# Interface replacements in a nanobody against a DUF3127 protein

The target is a DUF3127 domain-containing protein from Prevotellaceae.

Target sequence: MIHIEGPIIKILPEKSGISQSGREWRERDVVIEHVTSLQYPKNIVVTFRGAQVDVVNQLGNGDAVGCDISIDTREWQGRWFNAVTGYNLMKLK

Starting nanobody, numbered sequentially rather than by an antibody scheme: QLQLVESGGGLVQAGGSMRLSCAASRNIDYFLMGWHRQAPGKQRELVAKIVFTSTDYADSVKGRFTISRDNTKNTVYLQMNSLKVEDTAVYYCAARQLGKSTLYWGQGTQVTVSS

In silico complex, binder last:
Amino acid sequence: MIHIEGPIIKILPEKSGISQSGREWRERDVVIEHVTSLQYPKNIVVTFRGAQVDVVNQLGNGDAVGCDISIDTREWQGRWFNAVTGYNLMKLK
Amino acid sequence: QLQLVESGGGLVQAGGSMRLSCAASRNIDYFLMGWHRQAPGKQRELVAKIVFTSTDYADSVKGRFTISRDNTKNTVYLQMNSLKVEDTAVYYCAARQLGKSTLYWGQGTQVTVSS
């Protein structure tokens, strides 16, 4: 996994549902400026799931955070999508 | 949309101290703020930047300069200590809102360090 750090730019609304196997799921997307620069910033959207959503729900826009990310790529109808899942989310001091 | 006004520049003897201020025309809570400088015949260079409580400095000023911010006054400061002749430059305040690409600049304030 890759470690990233940076300020939270935006926390998107929590999503939830029931999978085909009947398991409840929760997720919440967080936009992080993981390369903090006046001129050349880089942002990443990170999806937090399950118990990690409770950690997200204690945070706000502007909080400096650290987490580990896993990137999974999948194809749909000739288009390729990167999915970024976050783990070990923590607020930095 | 965002105006930045620097103040506090002037003439100072080497070894002296000076504090620059940058007043913003609106709330800066979600802005990355910084100070750049441009000496005669040189390219503009980053001196210091601050986002929330995280600060970063150019190697040439580490230990001598301190950037800070007061969000209640929409103001960013640069405390410059142990000034050297090579610190002579026009100092510019810069700002970028997190998540946006627009970079705002002040008009600059002259700092002159005499030996």

All structures and effects on binding are computational predictions, presumably reasonable but not measured.

## CDR2 and CDR3 at the target's strands and loops

The binder replacement V51W is expected to enhance affinity. Valine rests against target loop residue T36, whereas tryptophan reaches target G6, P7 and A64, although binder F52 loses its contact with P7. The broad indole probably covers these small residues better than valine can in this pose. This variant becomes the incumbent, the design on which further replacements are made.

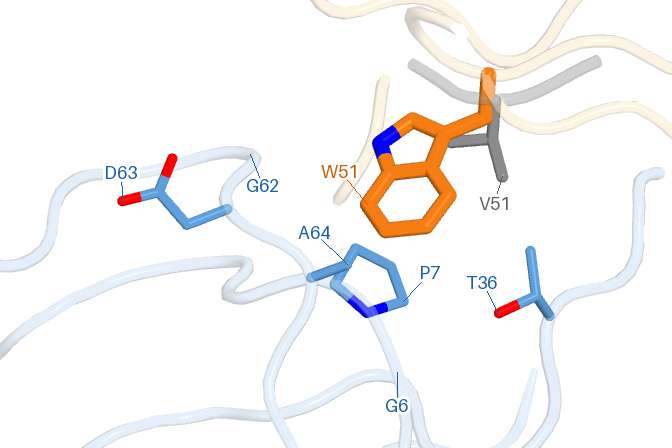
Binder V51W near target G6, P7, T36 and A64, with the old side chain in gray, the new one in orange and target residues in blue. In every panel, a dashed line is a polar contact in that particular model; the discussion ignores those that don't recur across predictions.

L103V, in binder CDR3, leaves predicted affinity essentially unchanged. Leucine touches target L38 and Q39, and the shorter valine retains only Q39, suggesting that the L38 contact from this position adds little here. The incumbent keeps L103.

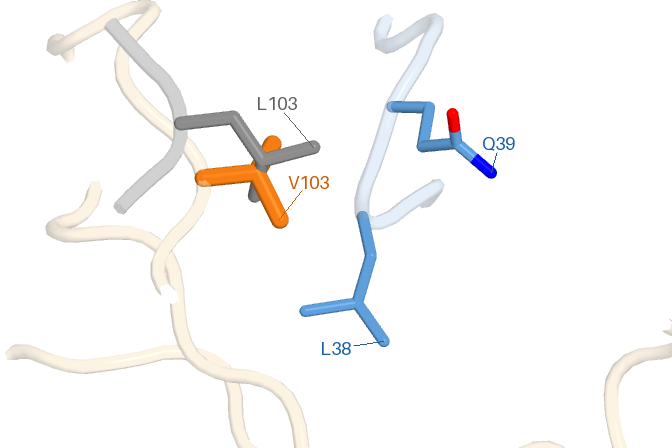
Binder L103V beside target L38 and Q39.

The calculation is also indifferent to the CDR2 pair F52Y and S54Y. Binder residue 52 gives up target G62 and only grazes A64 and K93, while residue 54 goes from marginal contact to packing against target A64 and L92. The loss and gain may cancel, and neither replacement is retained.

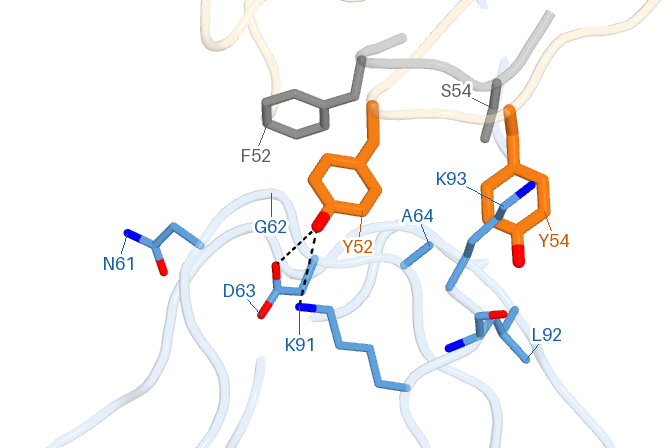
Binder F52Y and S54Y with target G62, A64, L92 and K93.

## CDR1 at the target loop around L38

L32A is strongly favored by the calculation and joins W51 in the incumbent. Binder L32 lies against target T36, S37 and L38, whereas alanine only brushes L38. The nanobody shifts, bringing its K49 against target L38 and its Y30 against target A64 and K93.

Binder CDR2 gives up contacts with target P7 and G62, and its W51, T53 and S54 now hydrogen-bond to target E5. Removing the leucine's bulk plausibly allows a better overall fit, even though residue 32 itself touches less.

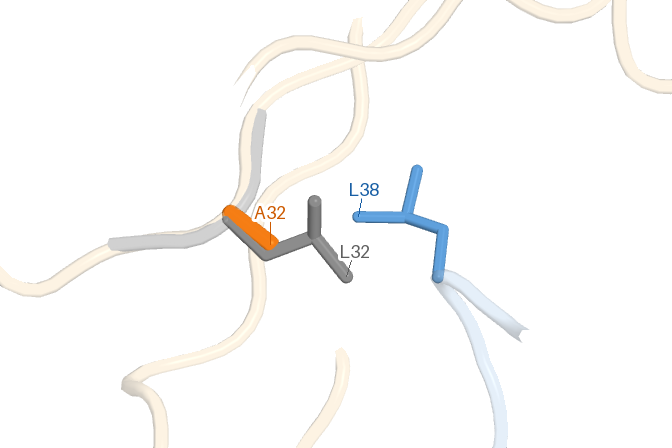
Binder L32A near target L38, with the old binder superimposed on the new pose.

## The CDRs and the surface around target E5, A64 and K93

F52Y alone is expected to reduce affinity sharply. Binder F52 nestles among target E5, G6, A64, L92 and K93, but tyrosine keeps only L92 and K93. Binder W51 also loses its hydrogen bond to the target E5 backbone. The added hydroxyl seems hard to accommodate in this pose.

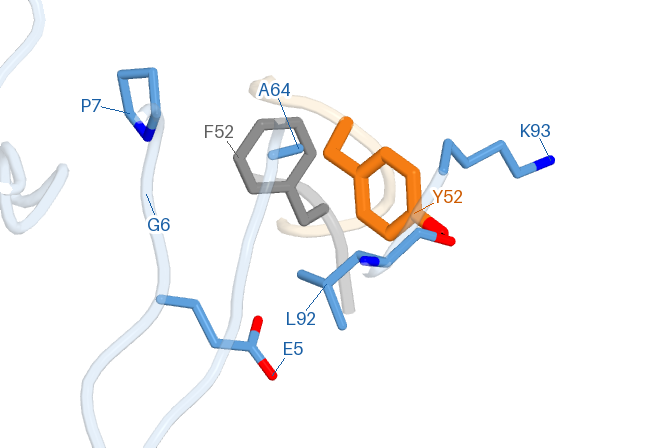
Binder F52Y among target E5, G6, A64, L92 and K93.

The calculation strongly disfavors S54Y on its own. The serine hydrogen bond to target E5 gives way to ring packing against target T36 and A64. The nanobody moves, and its Y30 leaves target A64 and K93. With the rest of CDR2 unchanged, the new packing apparently cannot repay these losses.

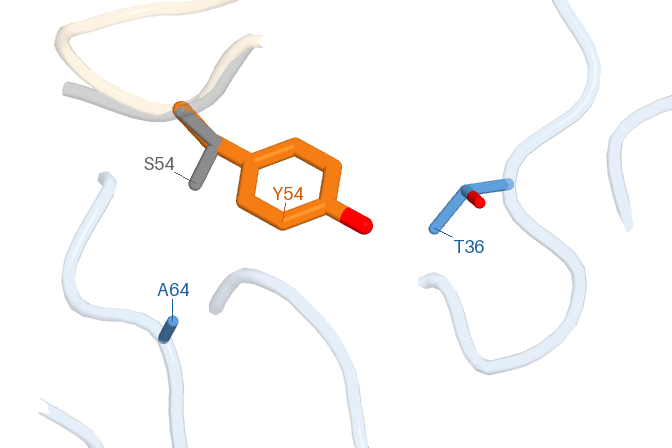
Binder S54Y with target T36 and A64, the old binder overlaid on the new pose.

Together, T53D and S54T are expected to reduce affinity greatly. Both original binder residues hydrogen-bond to target E5, while their replacements merely skim the region of target K93 in a shifted pose. Aspartate may be repelled by the glutamate, but its effect cannot be separated from that of S54T.

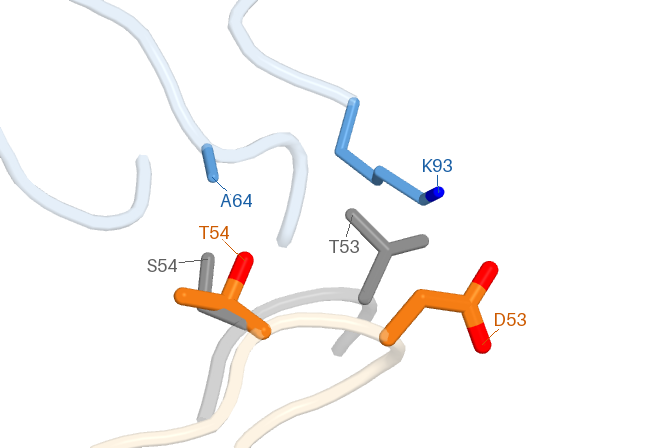
Binder T53D and S54T near target A64 and K93, the old binder overlaid on the new pose.

A variant combining D29E, W51V and T55A is heavily disfavored, and the calculation finds no reliable placement for it. In the incumbent, binder D29 forms a salt bridge with target K93, and W51 engages target V35 and the E5 backbone, while binder T55 has no stable partner. Disturbing the salt bridge or removing the indole could each contribute.

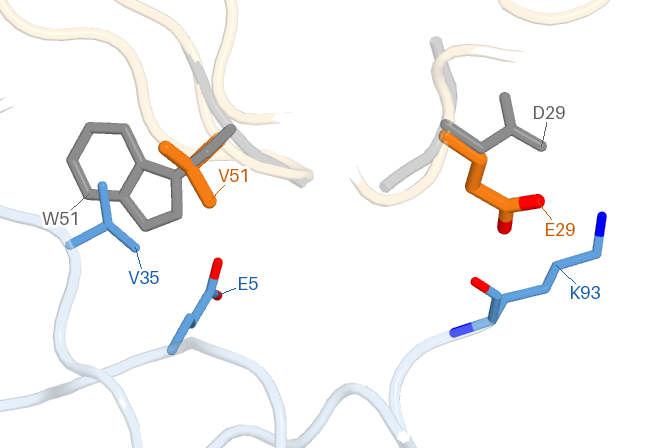
Binder W51V and D29E with target E5, V35 and K93.

For W51I alone, a large reduction in affinity is expected. Isoleucine has no side-chain hydrogen-bond donor, and it settles on target T36 in place of the tryptophan's contacts with V35 and the E5 backbone. The pose changes, returning binder F52 to target P7 and G62. Tryptophan thus appears to help hold the incumbent's orientation.

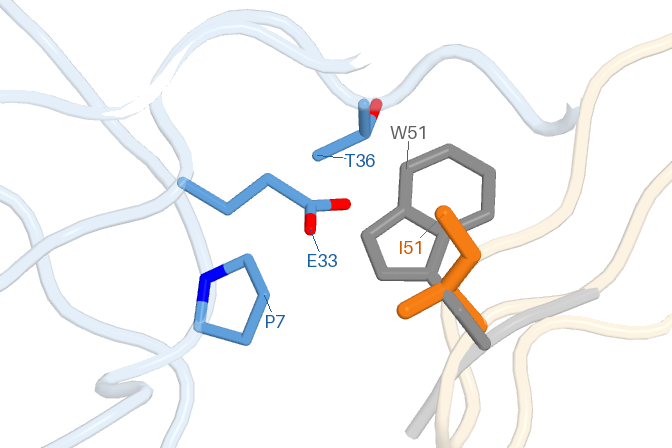
Binder W51I near target P7, E33 and T36, the old binder overlaid on the new pose.

T53Y is strongly disfavored by the calculation. Binder T53 hydrogen-bonds to target E5 through both backbone and side chain, an arrangement that a bulky ring is unlikely to preserve. The variant's pose is too uncertain to confirm this.

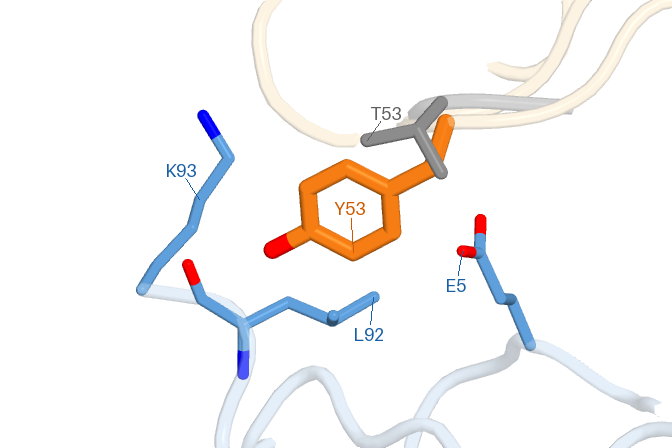
Binder T53Y placed on the earlier pose, beside target E5, L92 and K93.

Pairing Y30F with W51V is expected to reduce affinity substantially. Binder Y30 leans on target A64 and K93, whereas phenylalanine scarcely reaches G62 and A64. Valine still touches target V35, but the hydrogen bonds to target E5 from binder residue 51 and the T53 backbone disappear. Either replacement may be responsible.

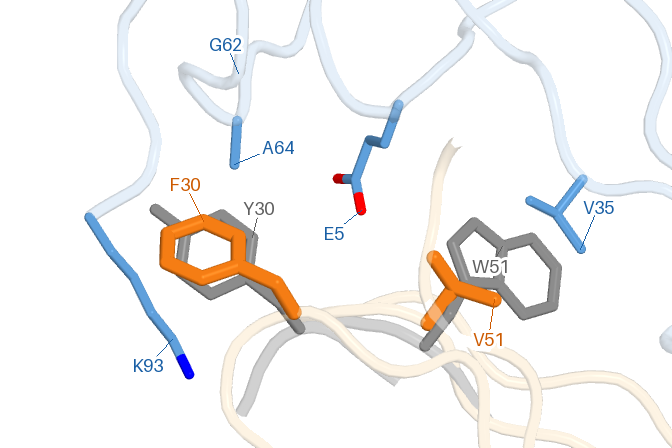
Binder Y30F and W51V with target E5, V35, G62, A64 and K93.

The calculation heavily disfavors the combination of D29N, Y30F and S54Q. Binder residues 29 and 54 lose their salt bridge to target K93 and hydrogen bond to E5, respectively, and find no lasting substitutes. Binder F30 moves to target N61 and G62 as the pose shifts. The lost polar contacts are a plausible cause.

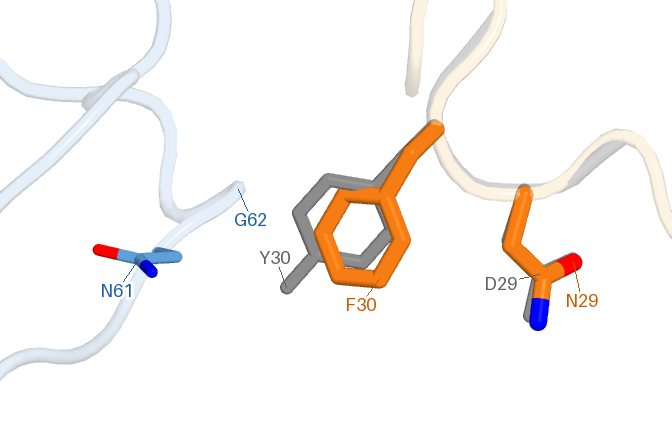
Binder Y30F and D29N near target N61 and G62, the old binder overlaid on the new pose.

With F52I, S54K and S101D, affinity is expected to fall steeply. The replacements remove a well-surrounded ring, exchange the serine at target E5 for a long cation, and put a charge where binder S101 meets target P41. No dependable pose emerges to show which matters most.

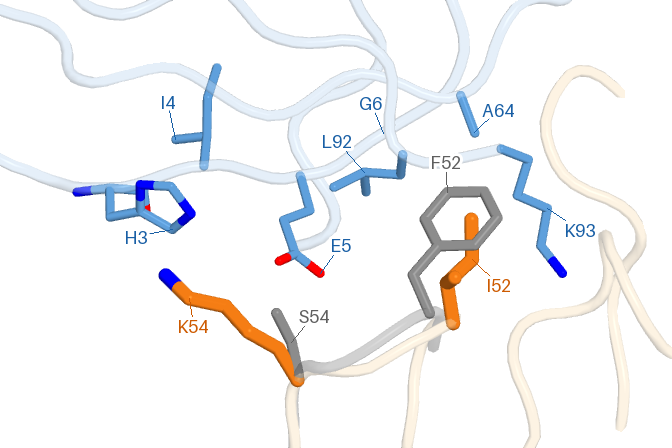
Binder F52I and S54K placed on the earlier pose, near target E5, G6, A64, L92 and K93.

Y30H, T53E and A94S are jointly disfavored by a wide margin, and the modelled placement is again uncertain. Binder A94 hardly contacts target L38, so the smaller ring near target A64 and K93 or the negative charge beside target E5 are likelier explanations, though neither is isolated.

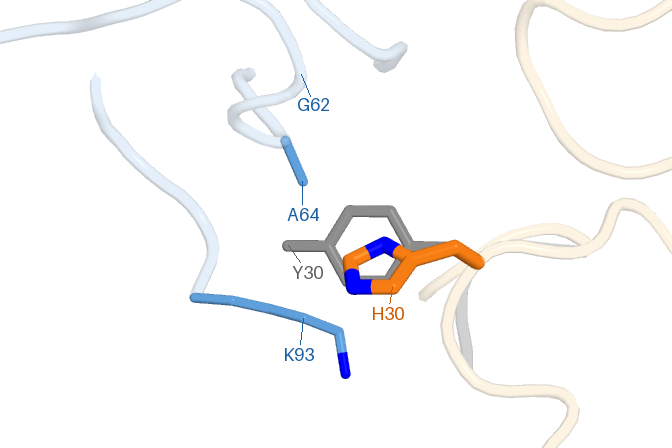
Binder Y30H placed on the earlier pose, with target G62, A64 and K93.

Combining W51V, S101P and L103V is expected to reduce affinity severely. The original binder residues contact target E5 and V35, P41, and Q39, respectively, and the variant cannot be placed with confidence. L103V is neutral in an earlier background, which points tentatively to the missing indole or to proline's constraint on CDR3.

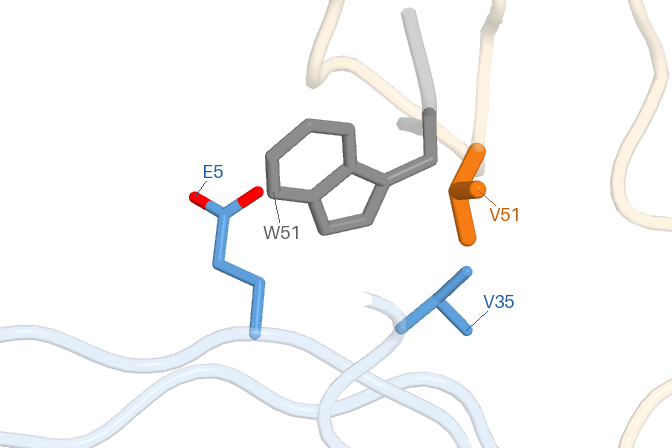
Binder W51V beside target E5 and V35.

W51I, F52Y and S54Y together are favored by the calculation, and all three enter the incumbent. The nanobody shifts, and CDR2 leaves target E5. Binder I51 rests on target T36, which also hydrogen-bonds with binder K49. Binder Y52 hydrogen-bonds to the target I9 backbone and lies against I9, N61 and G62, while binder Y54 covers target P7, T36, G62 and A64.

Each of these replacements is strongly disfavored alone in the same background, so their benefit depends on the combination. Each probably disrupts the arrangement around target E5, while together they complete an alternative in which the tyrosines supply both flat packing surfaces and a polar anchor.

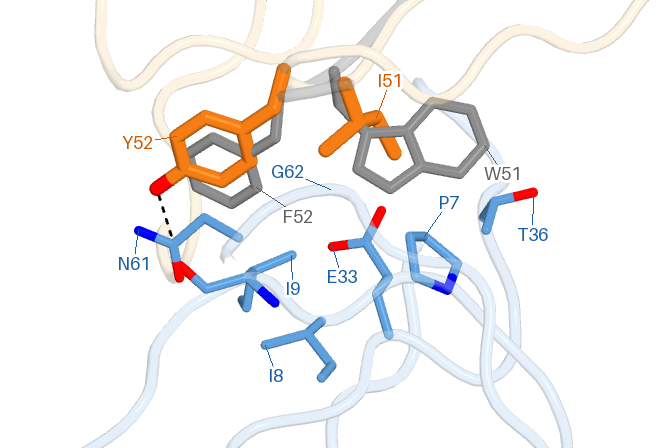
Binder F52Y and W51I with target P7, I9, T36, N61 and G62, the old binder overlaid on the new pose.

## CDR3 at target I9, E33 and L38

The pair A94G and G99L is expected to enhance affinity and is carried forward. Binder G99 barely reaches target strand residues I9 and N43, whereas leucine packs against both. Binder residue 94 remains at the fringe of target L38, while binder R96 and W105 gain packing with target L38 and Q39, respectively. The added nonpolar surface is the simplest explanation, although A94G may contribute.

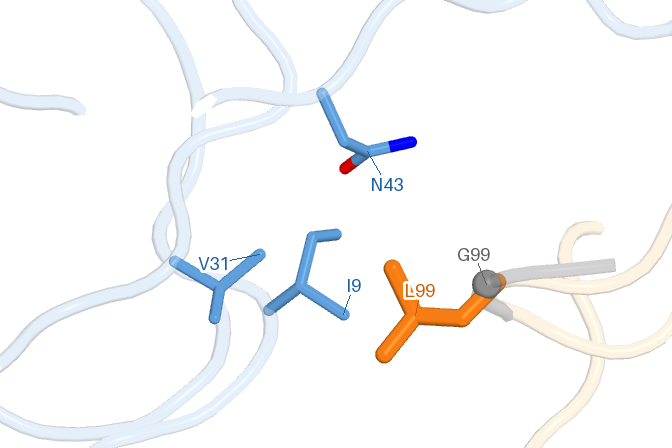
Binder G99L with target I9, V31 and N43.

The calculation disfavors R96Y, so the incumbent keeps arginine. Tyrosine preserves packing against target L38 and P41, but the salt bridge to target E33 becomes a hydrogen bond, and the bond to the L38 backbone is lost. Binder K49 abandons target T36 and pairs with E33. Arginine probably suits this site because it offers charge, hydrogen-bond donors and an aliphatic stem at once.

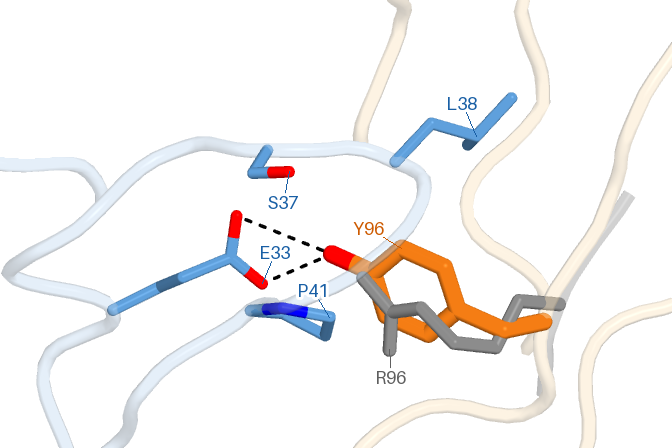
Binder R96Y among target E33, S37, L38 and P41.

## The assembled interface

The best design overall carries L32A, V51I, F52Y, S54Y, A94G and G99L. It is strongly favored over the starting nanobody, and its interface is predicted with confidence.

Final sequence: QLQLVESGGGLVQAGGSMRLSCAASRNIDYFAMGWHRQAPGKQRELVAKIIYTYTDYADSVKGRFTISRDNTKNTVYLQMNSLKVEDTAVYYCGARQLLKSTLYWGQGTQVTVSS

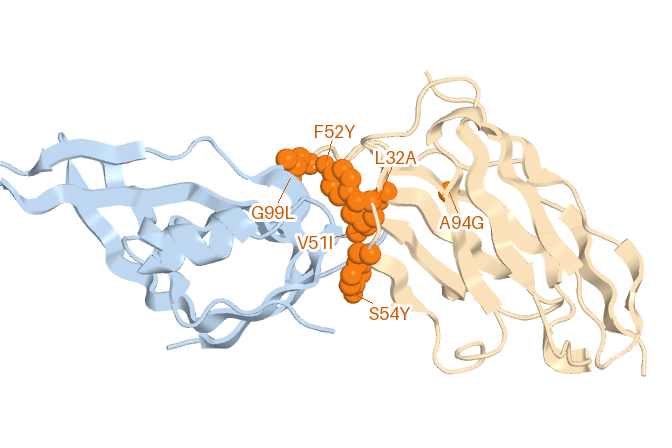
The whole final complex, with the target in pale blue, the binder in pale orange and side chains that differ from the start as orange spheres.

The predictions favor a binder with a small side chain at position 32, near the target loop from T36 to Q39. That loop is held by binder K49 and I51 at target T36, by binder H36 at target L38, and by binder L103 and W105 at target L38 and Q39. Alongside I51, tyrosines at binder positions 52 and 54 cover target P7, I9, G62 and A64. In CDR3, the calculation prefers arginine at 96 for target E33, and the favored design presents leucines at 98 and 99 to target I9, with glycine at binder position 94.

The predictions argue against leucine's bulk at binder position 32, trading the charge at 96 for a ring, and changing CDR2 piecemeal. Binder W51, F52, T53 and S54 suit a pose on target E5, whereas binder I51, Y52 and Y54 suit the more favored pose, and each set is best kept together.